The target was an ABM domain-containing protein from Actinomycetes.

Target sequence: MSNTLVIIAGFVAKPGQEQRLRAELTAMIAPSLAEEGCLGYHPYTDPTRADRMIIVEEWTDAEALDHHFSLPHFKQVAAALNEILAEPFSLRRLTDVPG

Starting nanobody (VHH), numbered sequentially along the chain: EVQLVESGGGLVQPGGSLRLSCAASGFRISFHPVSWVRQAPGKGLEWIGRINPLGDTKYNPSLKSLVTISRDNSKNTLYLQMNSLRAEDTATYYCATEIRISGEPYNDYWGQGTTVTVSS

Folding the sequences together gives this model.
Amino acid sequence: MSNTLVIIAGFVAKPGQEQRLRAELTAMIAPSLAEEGCLGYHPYTDPTRADRMIIVEEWTDAEALDHHFSLPHFKQVAAALNEILAEPFSLRRLTDVPG
Amino acid sequence: EVQLVESGGGLVQPGGSLRLSCAASGFRISFHPVSWVRQAPGKGLEWIGRINPLGDTKYNPSLKSLVTISRDNSKNTLYLQMNSLRAEDTATYYCATEIRISGEPYNDYWGQGTTVTVSS
């Protein structure tokens, strides 16, 4: 049985850019969920770190995520993130733990 | 000012190896798919491969066994390792964003290129 691709994306805003980070990641939700291969795209804030957000993403496969990287809404946010982030965003692929 | 600058080209003997670098400035290289592309004298552009923000690579099937793309995020630099070089690998090598390589001539960012000559 083929597994979906689950990603944790991590973001740390520069001081003073926290609200802008939240706005940009919020703007990603609807266009990302409209992509055929997107099964989930949910940003979360950290209750103890105003500068930190993550996105929990689920994709049908790696090709779906590759396609996401080529789309205008991703490219627009990635360009904005160059100004917003204190460090490069991270992407971590989660794997199943068979048991 | 957004720039991509390739380096590491030069003269190499057939069978040799060479590592090209693509130093990015003005943006984070890990935020976008980034590709290596080459153009042999008098020929069209040939896509070599790309690395995406997740770190996954894809390669032109005809070149897959000869090349390796890697990225050092701390140096904001992309690399192309080439092995077992042949005369037909003589070309100017460019790095570019992936959107510039599709069948559409969109070029957000391209480097000036670095020339590799494979000659005995």

All structures and binding effects here are model predictions, and experiments might show something different.

Trial 1 made the substitution F31V in the binder's CDR1, where Phe31 lay against the target's Ala78, Leu81, Asn82, Leu85, Pro88 and Phe89. The variant was predicted to bind far more weakly than the starting design, and Phe31 stayed. No reliable placement on the target emerged. Valine is also hydrophobic, but it was probably too short to fill this largely nonpolar patch as the aromatic ring had.

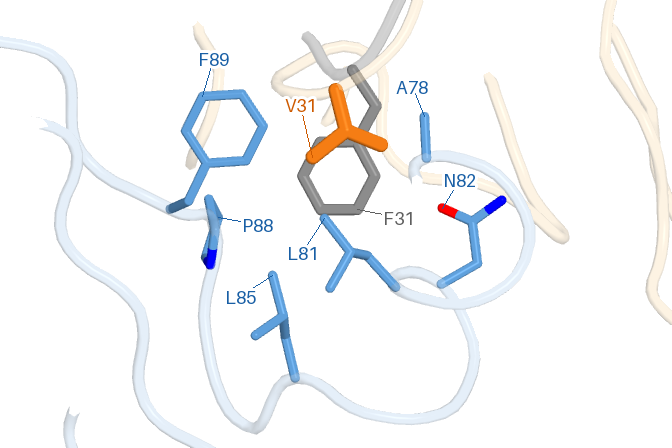
F31V, with the old side chain in gray, the new one in orange, and target residues Ala78, Leu81, Asn82, Leu85, Pro88 and Phe89 in blue. Only one of the repeated predictions is pictured each time, with dashes for its possible hydrogen bonds; the text follows the consensus of the predictions, so the two can differ.

Trial 2 tested H32Y at the next CDR1 position, where His32 touched the target's Ala78. This variant scored above the starting design and became the best design so far. Tyr32 kept the Ala78 contact, reached the target's Lys75 and formed a hydrogen bond to the backbone of its Ala79. The longer side chain likely suited this helix because the ring could cover more surface while the hydroxyl found a polar partner.

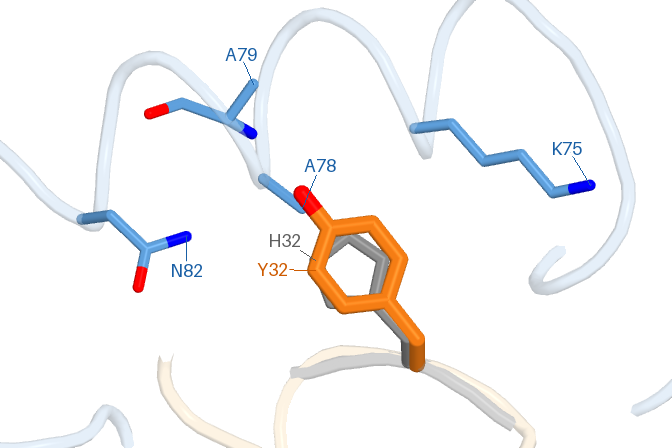
H32Y beside the target's Lys75, Ala78, Ala79 and Asn82.

In trial 3, R50S replaced a CDR2 arginine that formed a salt bridge with the target's Asp66. The substitution was expected to hurt binding and was dropped. Ser50 made no lasting contact with the target, presumably because a short, neutral side chain offered neither the reach nor the charge to pair with the aspartate.

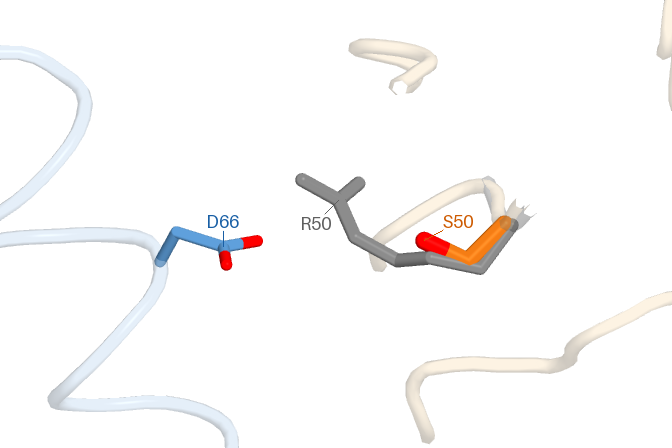
R50S with the target's Asp66.

Trial 4 introduced P105V in CDR3, at a proline that had no consistent contact with the target. The result was a far better predicted binder, and Val105 was carried forward with Tyr32. The valine did not settle against the target either, but contacts changed elsewhere. The binder's Pro33 now met the target's Ser70, and the binder's Ile99 took over from its Tyr106 against the target's Pro72. The binder's Glu98 exchanged its salt bridge with the target's Lys75 for a backbone hydrogen bond to the same residue. Because proline restricts the backbone, replacing it may have let CDR3 adopt a better-fitting shape.

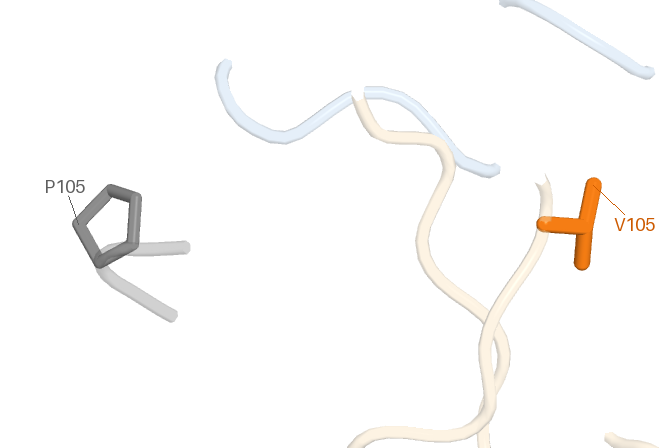
P105V, with the old binder laid onto the new pose and no target residue near enough to be drawn.

Trial 5 placed P53Y in CDR2, where Pro53 rested on the target's Phe69. It was far inferior by the score to the best design so far, so the proline remained. The complex could not be modelled with confidence. A tyrosine may have been too bulky for the space beside Phe69, or the loop may have depended on proline to hold its turn.

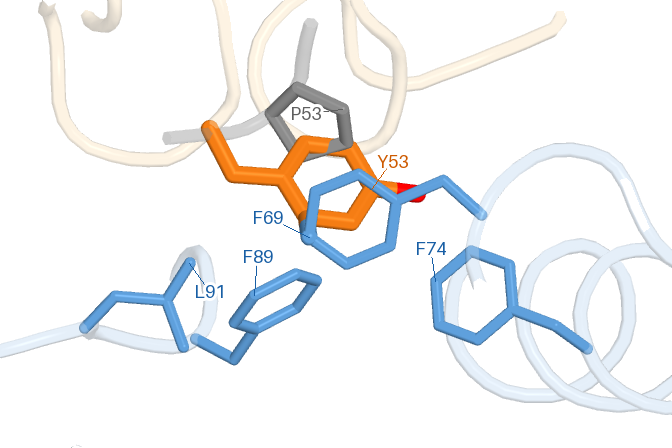
P53Y among the target's Phe69, Phe74, Phe89 and Leu91.

Trial 6 tried I99N in CDR3, where Ile99 packed against the target's Pro72 and Lys75. Predicted binding was much weaker, and the substitution was discarded. Asn99 only grazed Lys75, and the target's Ser70 lost both its contact with the binder's Pro33 and a hydrogen bond from the binder's Arg100. A proline ring and the hydrocarbon stem of a lysine offer a nonpolar surface, which a small amide probably matched poorly.

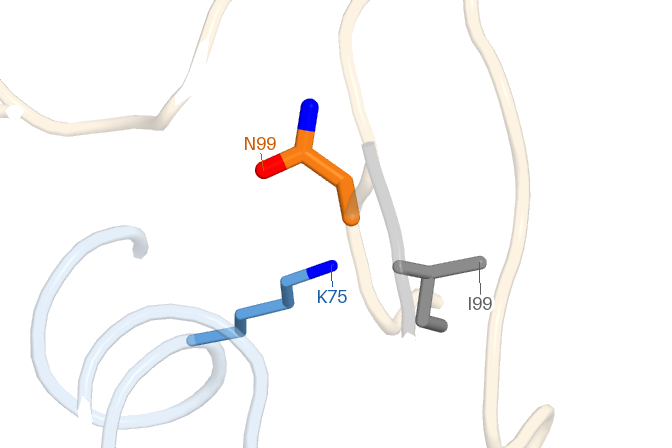
I99N near the target's Lys75, with the old binder laid onto the new pose.

In trial 7, N52R changed a CDR2 asparagine that hydrogen-bonded to the target's Asp66 and lay against its Phe69. The variant scored far below the best design so far and was set aside. It gave no dependable binding pose. Although arginine can pair with aspartate in principle, its length may have been hard to accommodate where a short amide had fitted.

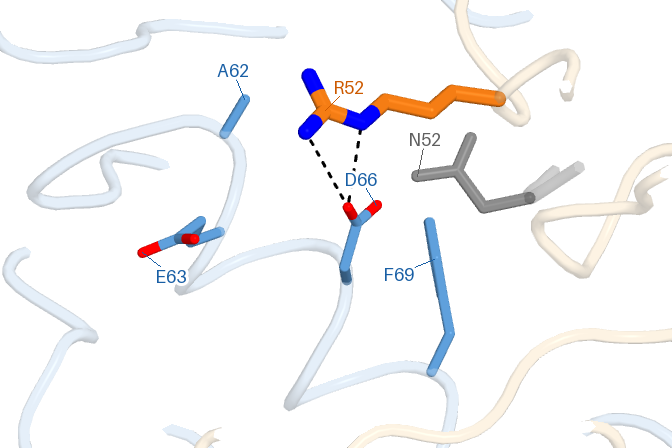
N52R with the target's Ala62, Glu63, Asp66 and Phe69.

Trial 8 tested N52L, putting a nonpolar residue of similar size in place of the same asparagine beside the target's Asp66 and Phe69. This was a much poorer predicted binder, and Asn52 was retained. Again the binder's placement was uncertain. Leucine's side chain cannot donate a hydrogen bond, which suggested that the position needed the polar link to Asp66 as well as a suitable size.

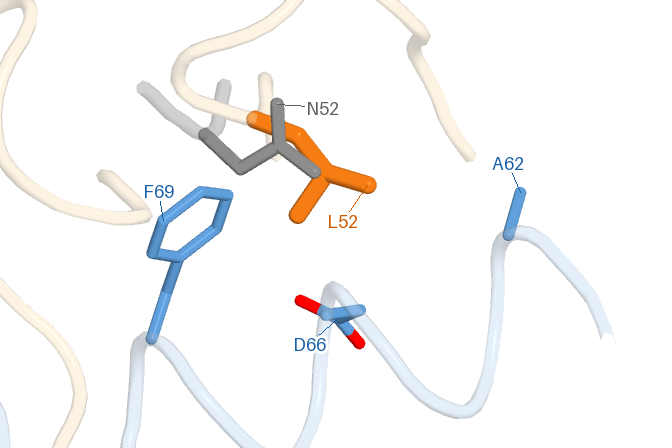
N52L with the target's Ala62, Asp66 and Phe69.

Trial 9 made P33T in CDR1, where Pro33 contacted the target's Phe69 and Ser70. The variant was predicted to bind more tightly, and Thr33 joined Tyr32 and Val105 in the best design so far. The threonine only brushed the target's Asp66, Phe69 and Ser70, and a hydrogen bond from the binder's Arg100 to Ser70 was lost. These contacts did not explain the gain.

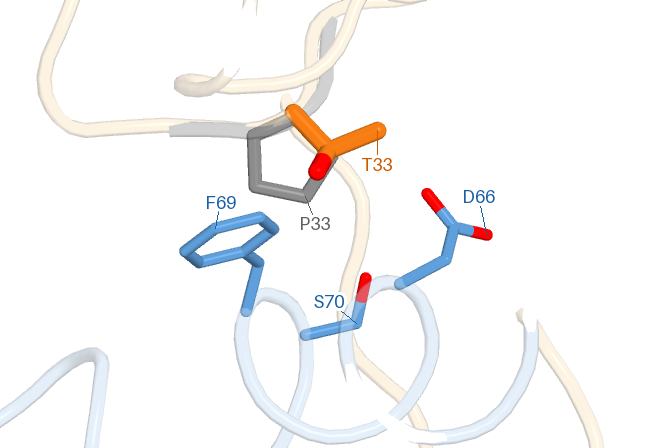
P33T beside the target's Asp66, Phe69 and Ser70.

Trial 10 returned to the binder's Ile99, still against the target's Pro72 and Lys75, with I99T. The substitution was expected to hurt binding badly and was not kept. Thr99 touched Lys75 and hydrogen-bonded to it, but no longer met Pro72. Threonine branches like isoleucine yet is shorter and more polar, and its new bond apparently did not make up for the lost nonpolar packing.

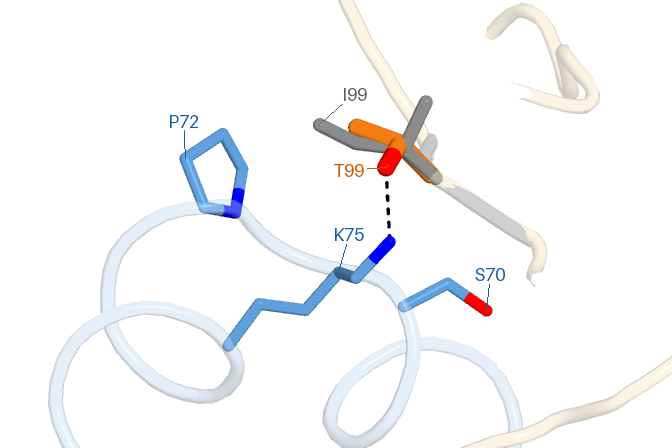
I99T with the target's Ser70, Pro72 and Lys75.

In trial 11, I99W put a large aromatic side chain where the isoleucine met the target's Pro72 and Lys75. By the score this was far inferior, and Ile99 stayed. The binder shifted on the target, and Trp99 lay instead against the target's Ile8, Ser90, Leu91 and Arg92. The binder's Leu54 lost the target's Ile7, while its Arg100 lost both packing and a hydrogen bond with the target's His67. The indole was probably too large for the original site, so hydrophobic character alone did not seem sufficient.

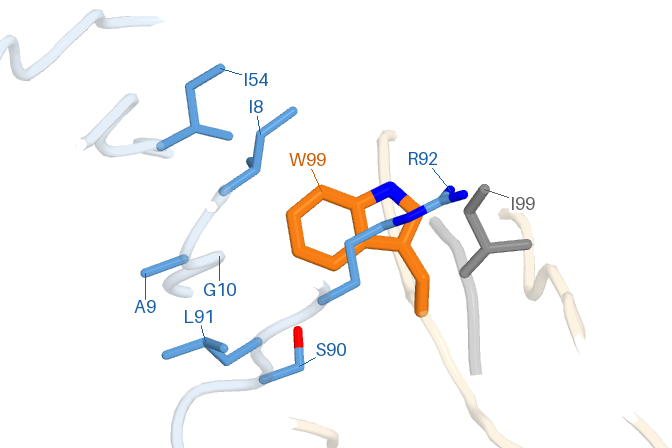
I99W with target residues including Ile8, Ser90, Leu91 and Arg92, and the old binder laid onto the new pose.

Trial 12, N52G, removed the binder side chain that bonded to the target's Asp66 and touched its Phe69. The variant was predicted to bind far more weakly, leaving the best design so far unchanged. No well-defined complex was obtained. Glycine could hardly have crowded the site, so the loss of the asparagine's contacts, perhaps with a looser loop, was the likelier cause.

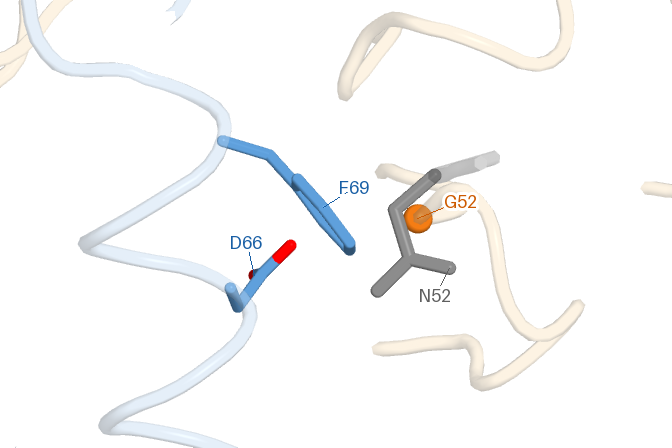
N52G beside the target's Asp66 and Phe69.

Trial 13 tested R28N in CDR1, where Arg28 made a backbone hydrogen bond to the target's Asn82 and lay along its Glu87 and Pro88. The variant scored about level with the best design so far, which kept Arg28. Asn28 preserved the backbone bond and the Pro88 contact, giving up only Glu87. Arginine's charge and length therefore seemed to matter little here, as might be expected when the hydrogen bond comes from the main chain.

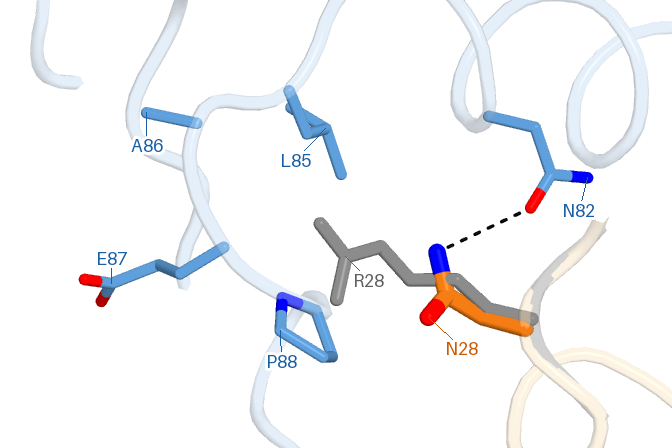
R28N with the target's Asn82, Leu85, Ala86, Glu87 and Pro88.

Trial 14 exchanged the binder's isoleucine next to the target's Pro72 and Lys75 for tyrosine, I99Y. A far poorer predicted binder resulted, and it was not carried forward. Tyr99 stayed against Lys75 but had no contact with Pro72. A long, flat ring probably could not fit against both residues as the compact aliphatic side chain did.

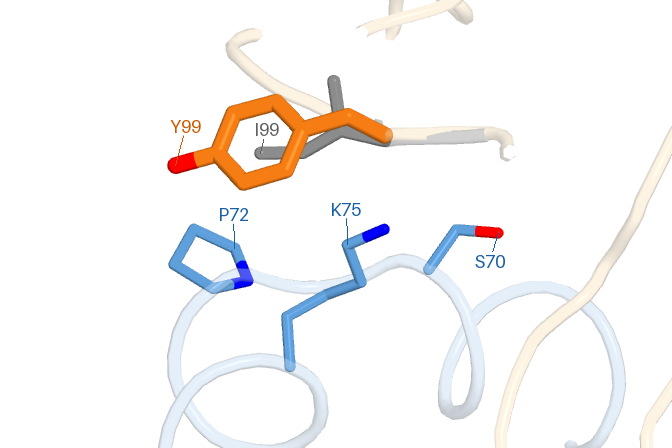
I99Y near the target's Ser70, Pro72 and Lys75.

Trial 15 repeated F31V, now in a binder carrying Tyr32, Thr33 and Val105. Phe31 still contacted the target's Ala78, Leu81, Asn82, Leu85, Pro88 and Phe89. The variant scored below the best design so far and was dropped. This time a pose could be modelled, and Val31 reached only Phe89. The target's Asn82 lost its hydrogen bonds with the binder's Arg28 backbone and Tyr32, gaining one with the binder's Gly26 backbone, while the binder's Leu54 picked up the target's Leu65. Valine again appeared to underfill the patch. The substitutions kept since trial 1 may have cushioned the loss, though none could be credited individually.

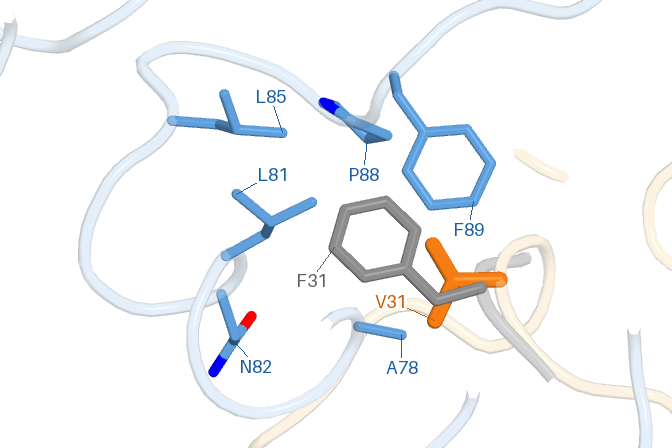
F31V among the target's Ala78, Leu81, Asn82, Leu85, Pro88 and Phe89.

Trial 16 made R100I in CDR3. Arg100 lay against the target's His67, Ser70 and Leu71, hydrogen-bonded to His67 and shared a backbone-to-backbone hydrogen bond with Ser70. The substitution was expected to hurt binding, so the arginine remained. Ile100 preserved the packing and the backbone bond but not the hydrogen bond to His67, whose loss was the likely cost of a purely nonpolar side chain.

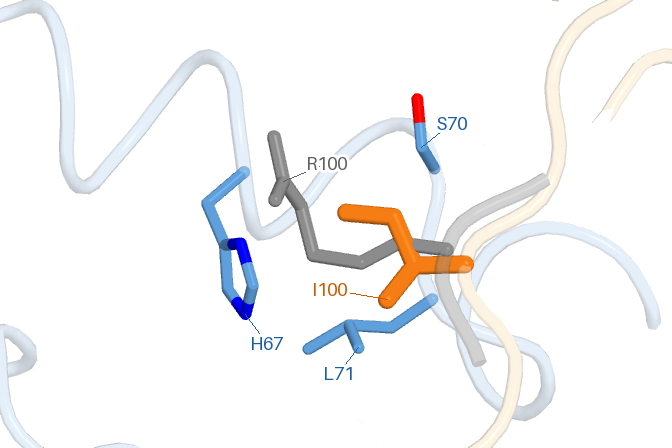
R100I with the target's His67, Ser70 and Leu71.

In trial 17, R100F put an aromatic ring in place of the same arginine along the target's His67, Ser70 and Leu71. This variant was predicted to bind more weakly and was not adopted. Phe100 touched the same residues and kept the backbone bond with Ser70, but it too lacked the hydrogen bond to His67. Similar results from such different shapes pointed to arginine's polar, charged tip as the useful feature.

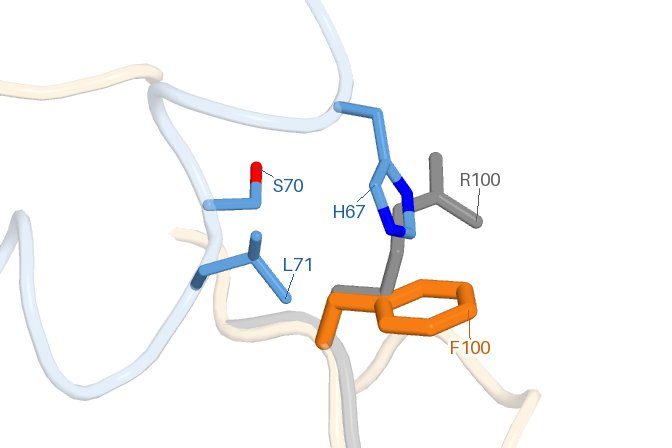
R100F beside the target's His67, Ser70 and Leu71.

Trial 18 tested I99Q at the binder position that contacted the target's Pro72 and Lys75. It was inferior by the score, and Ile99 was retained. Gln99 lay against Lys75 but, like every other replacement here, missed Pro72. Its flexible chain may have fitted more easily than the others, although the contacts did not establish why its penalty was smaller.

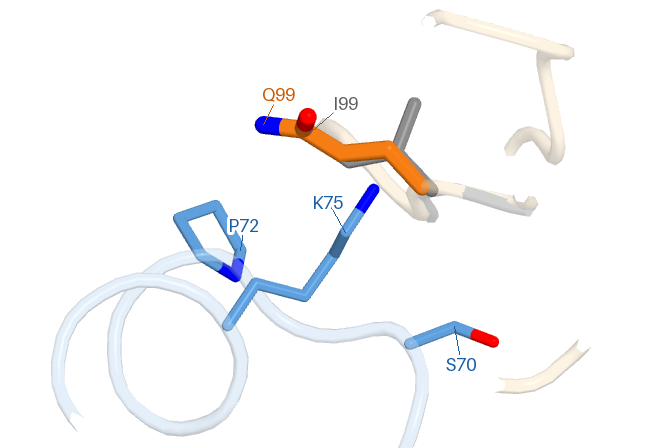
I99Q with the target's Ser70, Pro72 and Lys75.

The best design overall was the one from trial 9, carrying H32Y, P33T and P105V. It was predicted to bind far more tightly than the starting design, and its interface was modelled with confidence.

Final sequence: EVQLVESGGGLVQPGGSLRLSCAASGFRISFYTVSWVRQAPGKGLEWIGRINPLGDTKYNPSLKSLVTISRDNSKNTLYLQMNSLRAEDTATYYCATEIRISGEVYNDYWGQGTTVTVSS

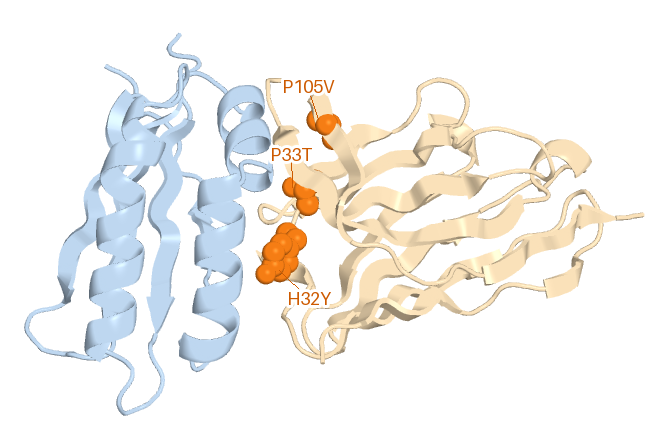
The whole final complex, with the target in pale blue, the binder in pale orange and the side chains that differ from the start as orange spheres.

Overall, the predictions favored a binder that combined close-fitting nonpolar side chains with specific polar bonds. In CDR1, that meant a large hydrophobic ring, Phe31, on the target's patch around Leu81, Leu85 and Phe89, and an aromatic with a hydroxyl, Tyr32, along the target helix from Lys75 to Asn82. In CDR3, they favored the aliphatic Ile99 against the target's Pro72 and Lys75, and the long hydrogen-bond donor Arg100 at the target's His67. Threonine at binder position 33 and valine at 105 were preferred to proline despite little or no direct contact, while position 28 accepted either arginine or asparagine.

In CDR2, the predictions favored the positive Arg50 and the short amide of Asn52 facing the target's Asp66, with the compact Pro53 on the target's Phe69. The binder's Leu54 added packing around the target's Ile7 and Leu91, and its Asp56, Lys58 and, in CDR3, Asp108 formed salt bridges with the target's Arg93, Glu63 and Lys75 respectively, though none of these positions was varied. The changes to avoid in the binder, by these predictions, were smaller side chains at 31 or 50, loss of the asparagine at 52, a bulky ring at 53, polar or aromatic residues at 99, and purely nonpolar ones at 100.